The starting design was a 121-residue nanobody (VHH) modelled against 1-acyl-sn-glycerol-3-phosphate acyltransferase from Bacillales. Nothing here was measured experimentally; the structures and binding effects are all computational predictions.

Target sequence: MYRVVTILVGWFLGLFNKVKVFDKEKLPAEDGYIIACTHTGWIDMLNLGIAVHPRPIHFMAKKQLFDHKALGWFITKMNAFPVDRDNPGPSVIKVPRQLIKNNEIVGIFPSGTRNSEGSSLKQGAITIAQLSKAPIIPAAYIGPNTPKDVFARTKGAIIFGDPIYVDAKGKEGREEYTQLLEQRMIELEQQLQQEMNNK

Starting nanobody: EVQLVESGGGLVQPGGSLRLSCAASGFTFSRNYLGWYRQAPGKGRELVAGISTYGRAFYADSVKGRFTISRDNAKNTLYLQMNSLRPEDTAVYYCAAPLYNRRRYRIERHWGQGTLVTVSS

Co-folded model of the target and the binder:
Amino acid sequence: MYRVVTILVGWFLGLFNKVKVFDKEKLPAEDGYIIACTHTGWIDMLNLGIAVHPRPIHFMAKKQLFDHKALGWFITKMNAFPVDRDNPGPSVIKVPRQLIKNNEIVGIFPSGTRNSEGSSLKQGAITIAQLSKAPIIPAAYIGPNTPKDVFARTKGAIIFGDPIYVDAKGKEGREEYTQLLEQRMIELEQQLQQEMNNK
Amino acid sequence: EVQLVESGGGLVQPGGSLRLSCAASGFTFSRNYLGWYRQAPGKGRELVAGISTYGRAFYADSVKGRFTISRDNAKNTLYLQMNSLRPEDTAVYYCAAPLYNRRRYRIERHWGQGTLVTVSS
Repeated sequence: MYRVVTILVGWFLGLFNKVKVFDKEKLPAEDGYIIACTHTGWIDMLNLGIAVHPRPIHFMAKKQLFDHKALGWFITKMNAFPVDRDNPGPSVIKVPRQLIKNNEIVGIFPSGTRNSEGSSLKQGAITIAQLSKAPIIPAAYIGPNTPKDVFARTKGAIIFGDPIYVDAKGKEGREEYTQLLEQRMIELEQQLQQEMNNK
Repeated sequence: EVQLVESGGGLVQPGGSLRLSCAASGFTFSRNYLGWYRQAPGKGRELVAGISTYGRAFYADSVKGRFTISRDNAKNTLYLQMNSLRPEDTAVYYCAAPLYNRRRYRIERHWGQGTLVTVSS
């Protein structure tokens, strides 16, 4: 189901725009890992899934998105799983750890790089990466956010950064890595904007 | 290559203040997160404060409200203003630059030689 859906979505998006993928070779070939990508809308989830094809990716998504019947069905078919970002329980760590142990890819989209919700998600990713002994790959997406943007043939692009292995010491160390991840994601977004402006 | 030089340490009475400076070279200062660490005798290094490229600061709980980290990108200098100093703040203070090592896929911290702060009556 996932592969069929991602191929069909990729073909459809290709009719109106193609997503450019930069530095895909930085992604581990076979091991499990986490991608932390800038979030601009739900189409970025689709384009990230296309960019990492053929390997499936599992998205950590706000549980409120699953309250919408049609959207919730669709994102479930795209391998999204719900998390309560306001009151995270132990399963917010368990599910991603199990996926990574099985050599699966976990994707997160922290909203905003500077707000408390985005910071909490980044700290969660830091914790998961450290416990799983798996890298975080920062990424940035610029491109269409709505079906209107797709019809306007707005160009999309994704860039991947260098893997980061976490060896944080205590709460202070986790905060340091959270700020470093935030910094890398901002830098990648700026770099991606430059690449798009040059071509 | 990477060089970090701390200064401003010394002997101060409890309740006093000091301002530490760290002069940096050998990397792009304005594009990197920077931090202050400290090491008391017989103990490991602990993070005291960090600052992002756009000025957002983080502090260890033990120093919140007393210490202020800042940076001057034009002078490639990191600062730590330490107020209301206590005897337990006695340590060697280090400036750190966490730089990415592409061969090891890890952030590695580059350190200065440190500056001693002694808080004693």

Numbering is sequential along each chain and follows no antibody scheme. The nanobody sat across a glutamate-rich helical stretch of the target, roughly K171 to E187, and the preceding loop, D162 to D167. CDR3 covered the loop, with Y100, Y105 and R106 lying along it and R102 paired with target D162. It also reached the helix, where I107 rested on target Y177 and L180, and R109 paired with target E176.

From CDR1, Y33 lay against target E176, Q179 and L180, while the R31 backbone hydrogen-bonded to target Q183. CDR2 met the helix through T53, Y54, R56 and F58, and framework residues Y37 and L47 touched target E176 and E172, respectively. Each mutant was compared with the best design up to that point, called the reference, beginning with this one.

With R109L in place, predicted binding was much weaker than for the reference. The arginine had formed a salt bridge with target E176, whereas the leucine mutant could not be placed reliably on the target. Leucine is shorter and uncharged, so a likely explanation is that it left the glutamate without its positive partner.

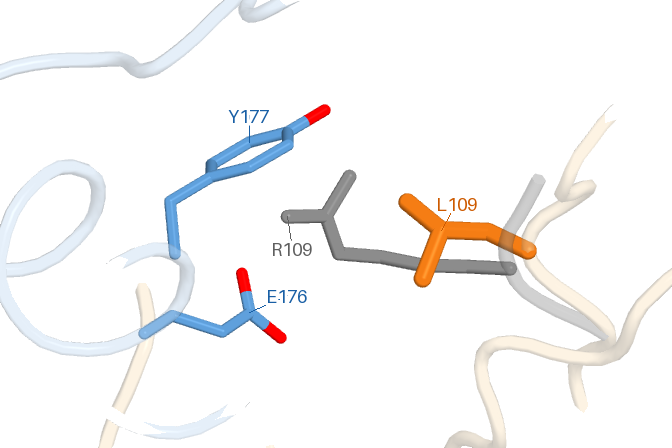
R109L laid onto the reference pose near target E176 and Y177, with the old side chain gray, the new one orange and target residues blue. In every panel, a dashed line is a polar contact in that particular model; the text counts only contacts that most of the models share.

As for N32Y/Y105P, the nanobody ended up with worse predicted binding. N32 in CDR1 had only grazed target Q183, but Y105 had rested on target P163 and Y165 and shared a backbone-to-backbone hydrogen bond with the latter. Proline has neither an aromatic ring nor a backbone NH, which makes it a plausible culprit. Still, no dependable pose emerged, and the two mutations were not separated.

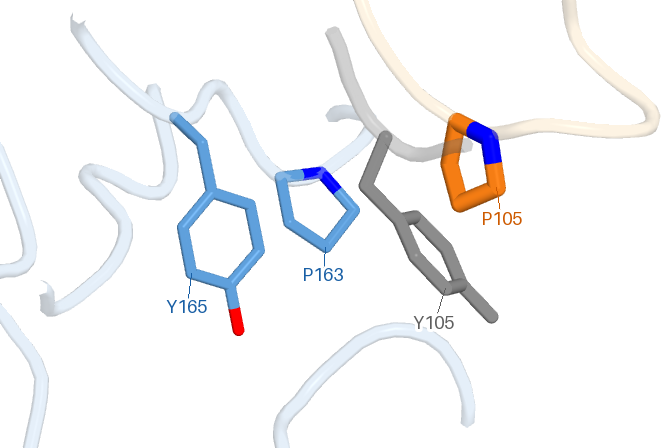
Y105P laid onto the reference pose, beside target P163 and Y165.

Y105P/R106G was a probable large impairment to binding. Both CDR3 residues had leaned on target Y165, and without them the model found no convincing placement. Putting restrictive proline beside flexible glycine removed two large side chains and may also have reshaped the backbone that ran along the target loop.

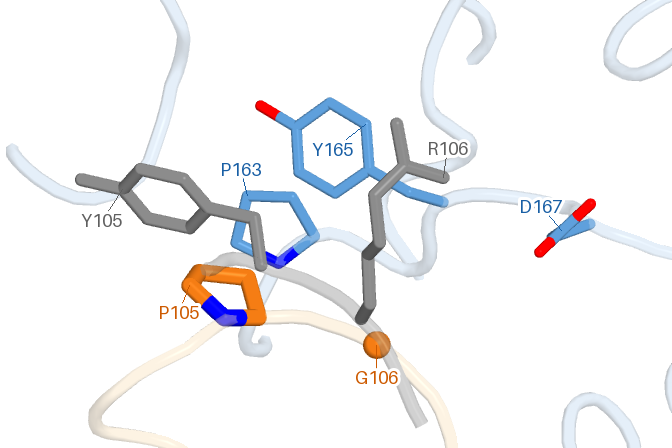
Y105P/R106G with target P163, Y165 and D167.

Following R102G/Y105R, the target was expected to be bound far less well than by the reference. Glycine removed the side chain that had paired with target D162, and arginine replaced the ring lying on target P163 and Y165. The resulting pose was uncertain. Net charge was unchanged, which suggests that a positive charge elsewhere in CDR3 could not substitute for these particular contacts.

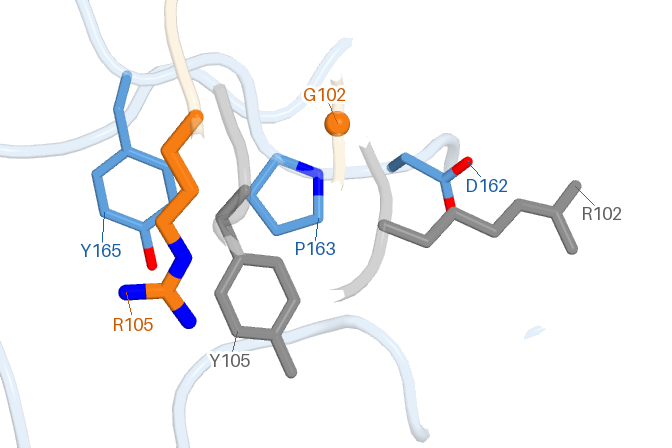
R102G/Y105R with target D162, P163 and Y165.

With Y105I alone, computed binding was much weaker than for the reference, and no trustworthy pose was found. This single mutation showed that hydrophobicity was not enough at that position. Isoleucine branches close to the backbone and lacks a flat face, so it probably could not fit against target P163 and Y165 as the tyrosine had.

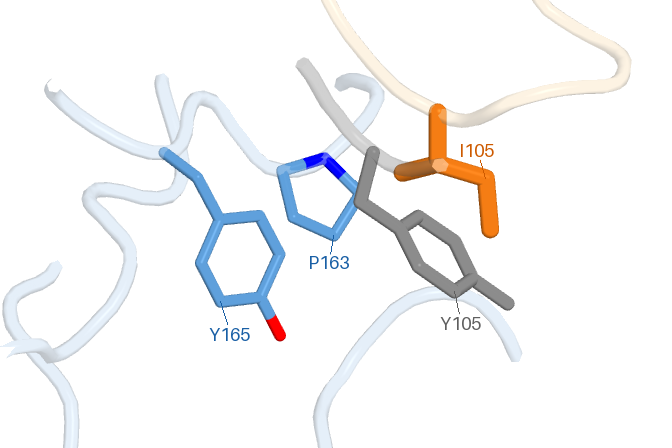
Y105I beside target P163 and Y165.

As for N32D/Y105V, the nanobody was predicted to bind far worse, and its position on the target was unresolved. Valine offered even less surface than isoleucine to cover target P163 and Y165. Aspartate, replacing a residue that had just brushed target Q183, also brought negative charge toward an acidic surface. Either could have contributed.

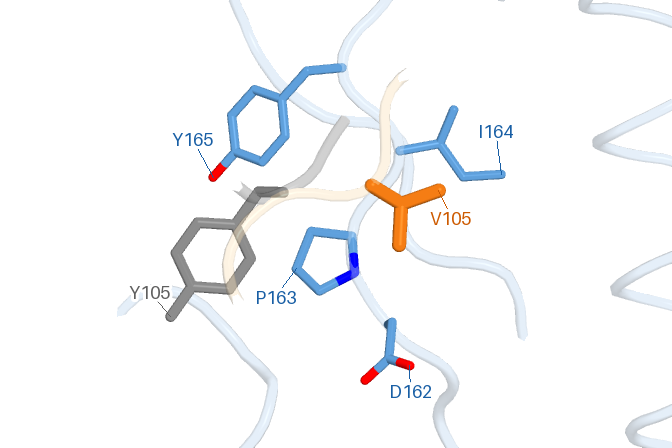
Y105V beside target D162, P163, I164 and Y165.

Y33F was a probable large improvement in binding. Removing the hydroxyl from this CDR1 ring shifted the pose, so that F33 lay on target E175, E176 and Q179, where tyrosine had touched E176, Q179 and L180. Binder Y100 picked up target L180, and binder I107 gained contact with target E176.

There were apparent costs as well. Binder Y37 lost its hydrogen bond to target E176, binder Y54 left target R114, and binder R102 approached the like charge of target R184. The gain may therefore have come from a better seating of the whole nanobody, although no single contact accounts for it. Y33F was carried forward as the reference.

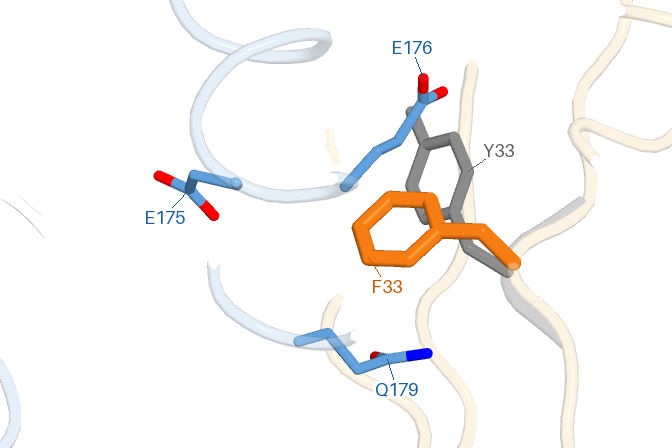
Y33F with target E175, E176 and Q179, the earlier binder laid onto the mutant's pose.

Following F33R/L34M, the target was predicted to be bound better than by the Y33F reference. R33 kept the contacts with target E175, E176 and Q179 and extended to target E172, forming a salt bridge. Arginine plausibly suited this spot because its long stem could lie along the helix while its charged tip met a glutamate. M34 only brushed target E172, where leucine had made no consistent contact, but an indirect contribution could not be excluded.

Nearby, binder R31 exchanged its backbone hydrogen bond to target Q183 for packing against that residue, and binder F58 traded target E175 for K171. Both mutations were kept in the new reference.

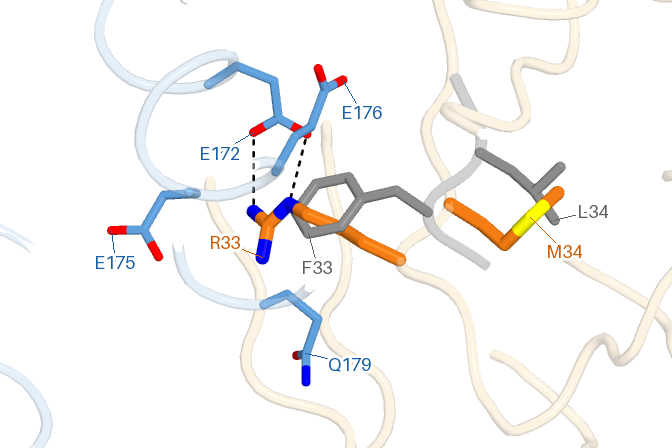
F33R/L34M with target E172, E175, E176 and Q179.

With S52D/Y100K in place, modelled binding was much weaker than for this reference, with no reliable pose. Y100 had been nestled among target D162, I164, L180 and R184, hydrogen-bonding to the backbone of target P163. Lysine removed that ring and may have put a positive charge near target R184. In CDR2, S52 had scarcely touched target Q179, though an aspartate there could have been unwelcome beside the acidic helix.

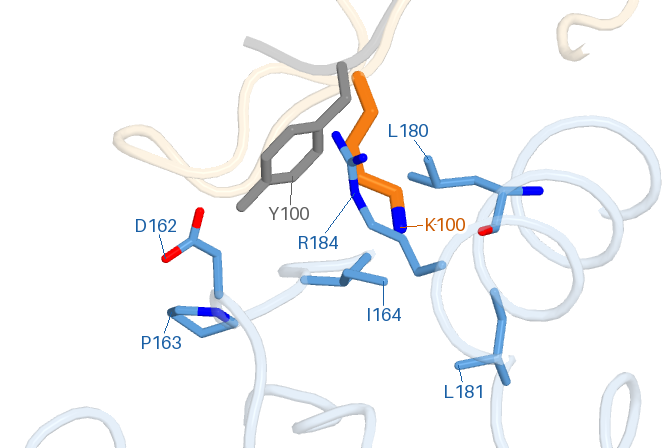
Y100K laid onto the reference pose, among target D162, P163, I164, L180, L181 and R184.

P98K/Y105R was a probable major setback for binding. K98 in CDR3 kept the proline's contact with target E176 and added a salt bridge to it. R105 still touched target Y165 but lost the backbone hydrogen bond and the contact with target P163. The pose shifted, and although binder Y100 and R102 made new contacts, R33 lost its salt bridge to target E172 and its packing on E175 and E176. The new ion pair evidently did not make up for the disruption.

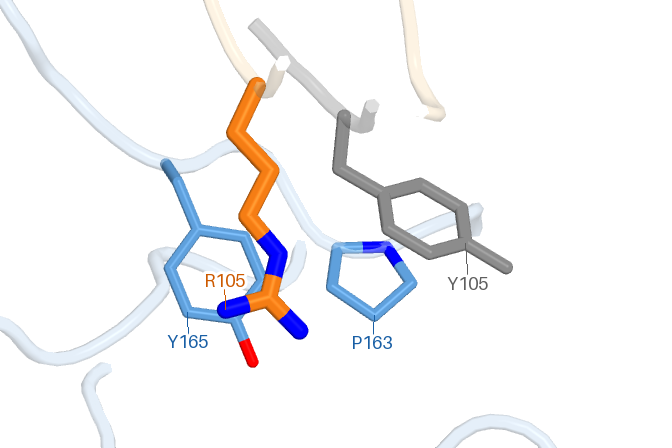
Y105R beside target P163 and Y165.

Following R33Y/R106G, the target was expected to be held far more weakly than by the reference. Tyrosine at 33 touched target E176 and Q179 but gave up E175 and the salt bridge to E172. Glycine at 106 only skimmed target Y165 and Y177, where arginine had packed against Y165. Binder R31 also lost a salt bridge to target E187, and T53 a hydrogen bond to target Q179. The hydrogen bond from binder Y37 to target E176 returned, so that bond again seemed a poor guide to overall fit.

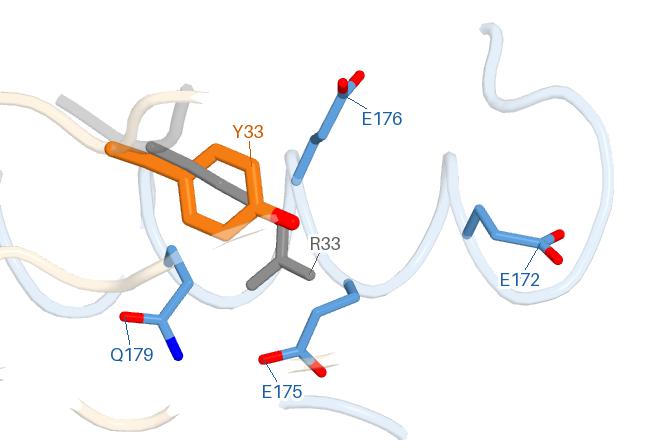
R33Y with target E172, E175, E176 and Q179.

As for S52T/R106P, the nanobody ended up with far worse computed binding and no settled placement. Proline removed the long side chain that had rested on target Y165, and may have distorted the backbone next to binder Y105. Threonine added a methyl group at a position in light contact with target Q179. Their separate effects remained unknown.

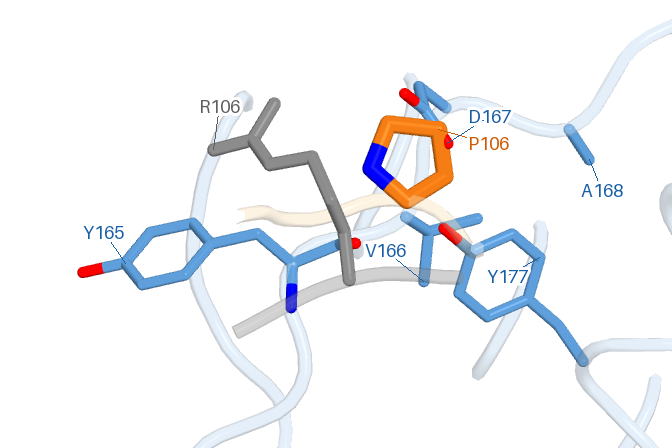
R106P laid onto the reference pose, near target Y165, V166, D167, A168 and Y177.

G50Y/T53Y, both in CDR2, amounted to a probable large loss of binding. Y50 gained a hydrogen bond to target E175, where glycine had hardly reached target E172. However, T53 had packed against target Q179 and hydrogen-bonded to it through both backbone and side chain, while Y53 made only glancing contact with target E182 and Q183. Two bulky rings were perhaps more than this closely fitted region could accommodate.

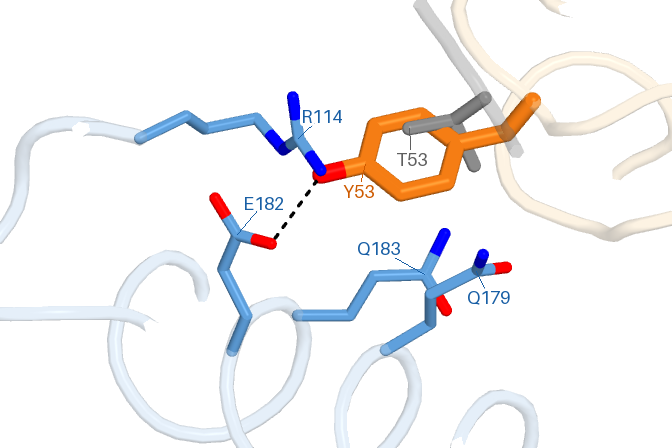
T53Y with target R114, Q179, E182 and Q183.

Following G50N/Y100M, predicted binding fell far below that of the reference, and the complex could not be modelled with confidence. Methionine could in principle suit target I164 and L180, but it lacks the tyrosine's rigid ring and the hydroxyl for bonding to the target P163 backbone. Asparagine also added bulk near target E172, so the loss could not be assigned to position 100 alone.

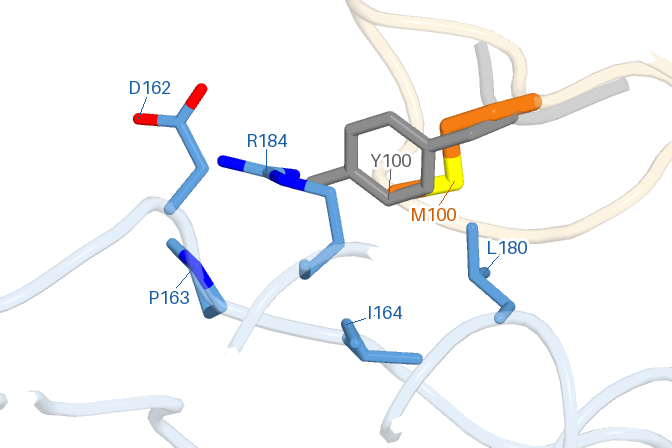
Y100M among target D162, P163, I164, L180 and R184.

With only Y100I in place, binding was computed to be much weaker than for the reference, again without a dependable pose. Here the effect belonged to position 100. Tyrosine had spanned the target's loop and helix, and a shorter, branched hydrocarbon presumably could not reproduce that reach or the hydrogen bond.

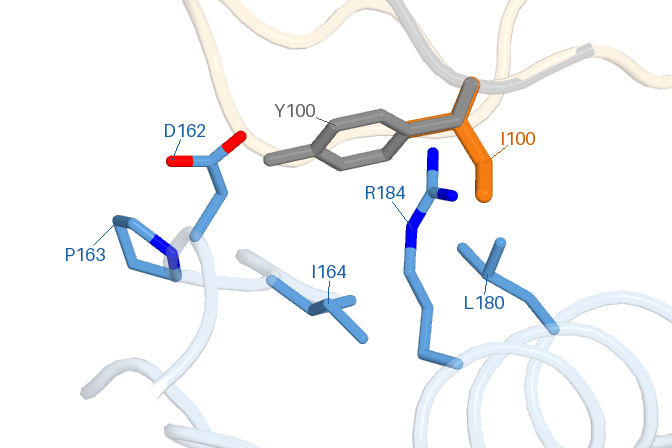
Y100I laid onto the reference pose, among target D162, P163, I164, L180 and R184.

As for S52N/Y105R, the nanobody was predicted to bind worse. N52 touched target Q179 as lightly as serine had. R105 stayed against target Y165 but once more lacked the backbone hydrogen bond and the contact with target P163. Binder T53 gained contacts with target Q183, while R33, F58 and Y100 each lost some packing. The drop was smaller than with the other Y105R mutants, suggesting that the accompanying changes mattered too.

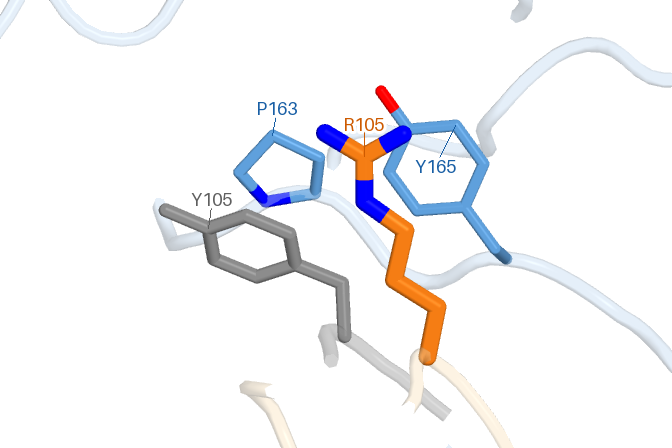
Y105R with target P163 and Y165.

With S52N/Y100W in place, expected binding was much weaker than for the reference. N52 again only grazed target Q179. Tryptophan retained the packing on target I164, L180 and R184, but lost target D162 and the hydrogen bond to the P163 backbone. Binder R102 also lost its salt bridge to target D162, although Y105 now touched that residue. A larger ring apparently preserved the hydrophobic contacts without the polar ones, with the caveat that S52N was present too.

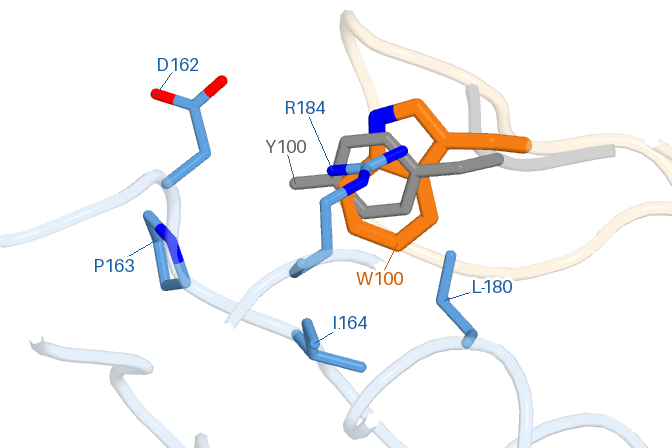
Y100W among target D162, P163, I164, L180 and R184.

As for T53V, the nanobody ended up binding worse in the prediction. Valine has nearly the shape of threonine, with a methyl in place of the hydroxyl. It kept both the packing and the backbone hydrogen bond to target Q179 and lost only the side-chain hydrogen bond, fairly direct evidence that the hydroxyl contributed.

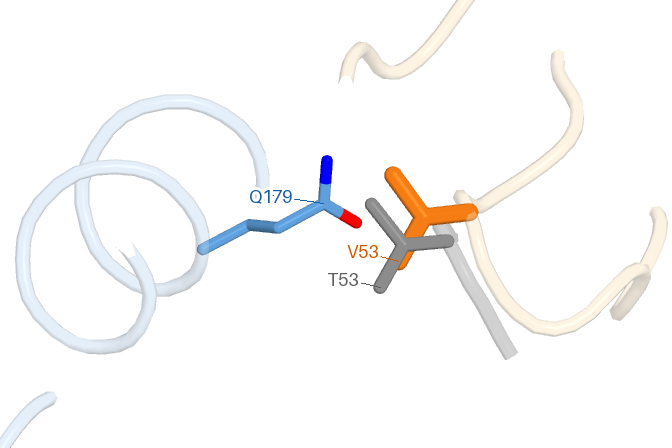
T53V beside target Q179.

The best design overall was the F33R/L34M mutant, which differed from the start by Y33R/L34M. Its interface was modelled confidently, and its predicted binding was far better than that of the starting nanobody.

Final nanobody: EVQLVESGGGLVQPGGSLRLSCAASGFTFSRNRMGWYRQAPGKGRELVAGISTYGRAFYADSVKGRFTISRDNAKNTLYLQMNSLRPEDTAVYYCAAPLYNRRRYRIERHWGQGTLVTVSS

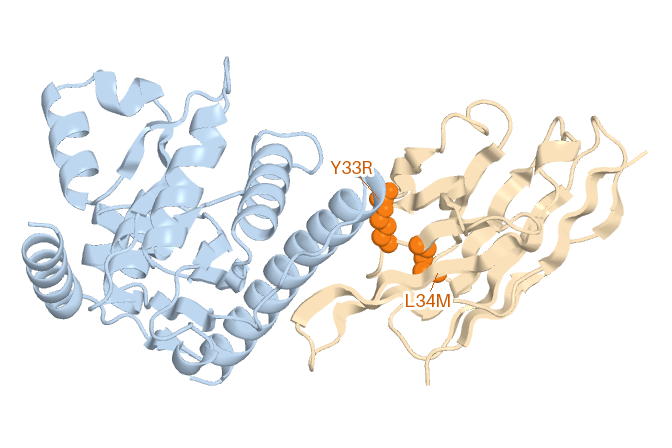
The whole final complex, with the target pale blue, the binder pale orange and side chains that differ from the start as orange spheres.

For this target, the predictions favored a binder that held the loop and the helix together. On the loop side, that meant tyrosine at binder position 100, packing on target I164 and L180 and bonding to the P163 backbone, and tyrosine at 105, lying on target P163 and Y165 with its backbone paired to Y165. Binder R106 and the hydrophobic I107 filled out that patch, though neither was tested alone. Along the helix, the predictions favored arginine at 109 for target E176, a small hydroxyl-bearing threonine at 53 for target Q179, and arginine at 33, tested together with M34, for target E172.

They disfavored tyrosine at 33, isoleucine in place of either CDR3 tyrosine, and loss of the charge at 109 or the hydroxyl at 53. Combinations that put proline or glycine into the contacting stretch of CDR3, or bulky rings at 50 and 53, also fared poorly, as did those that gained one salt bridge or hydrogen bond while giving up several existing contacts.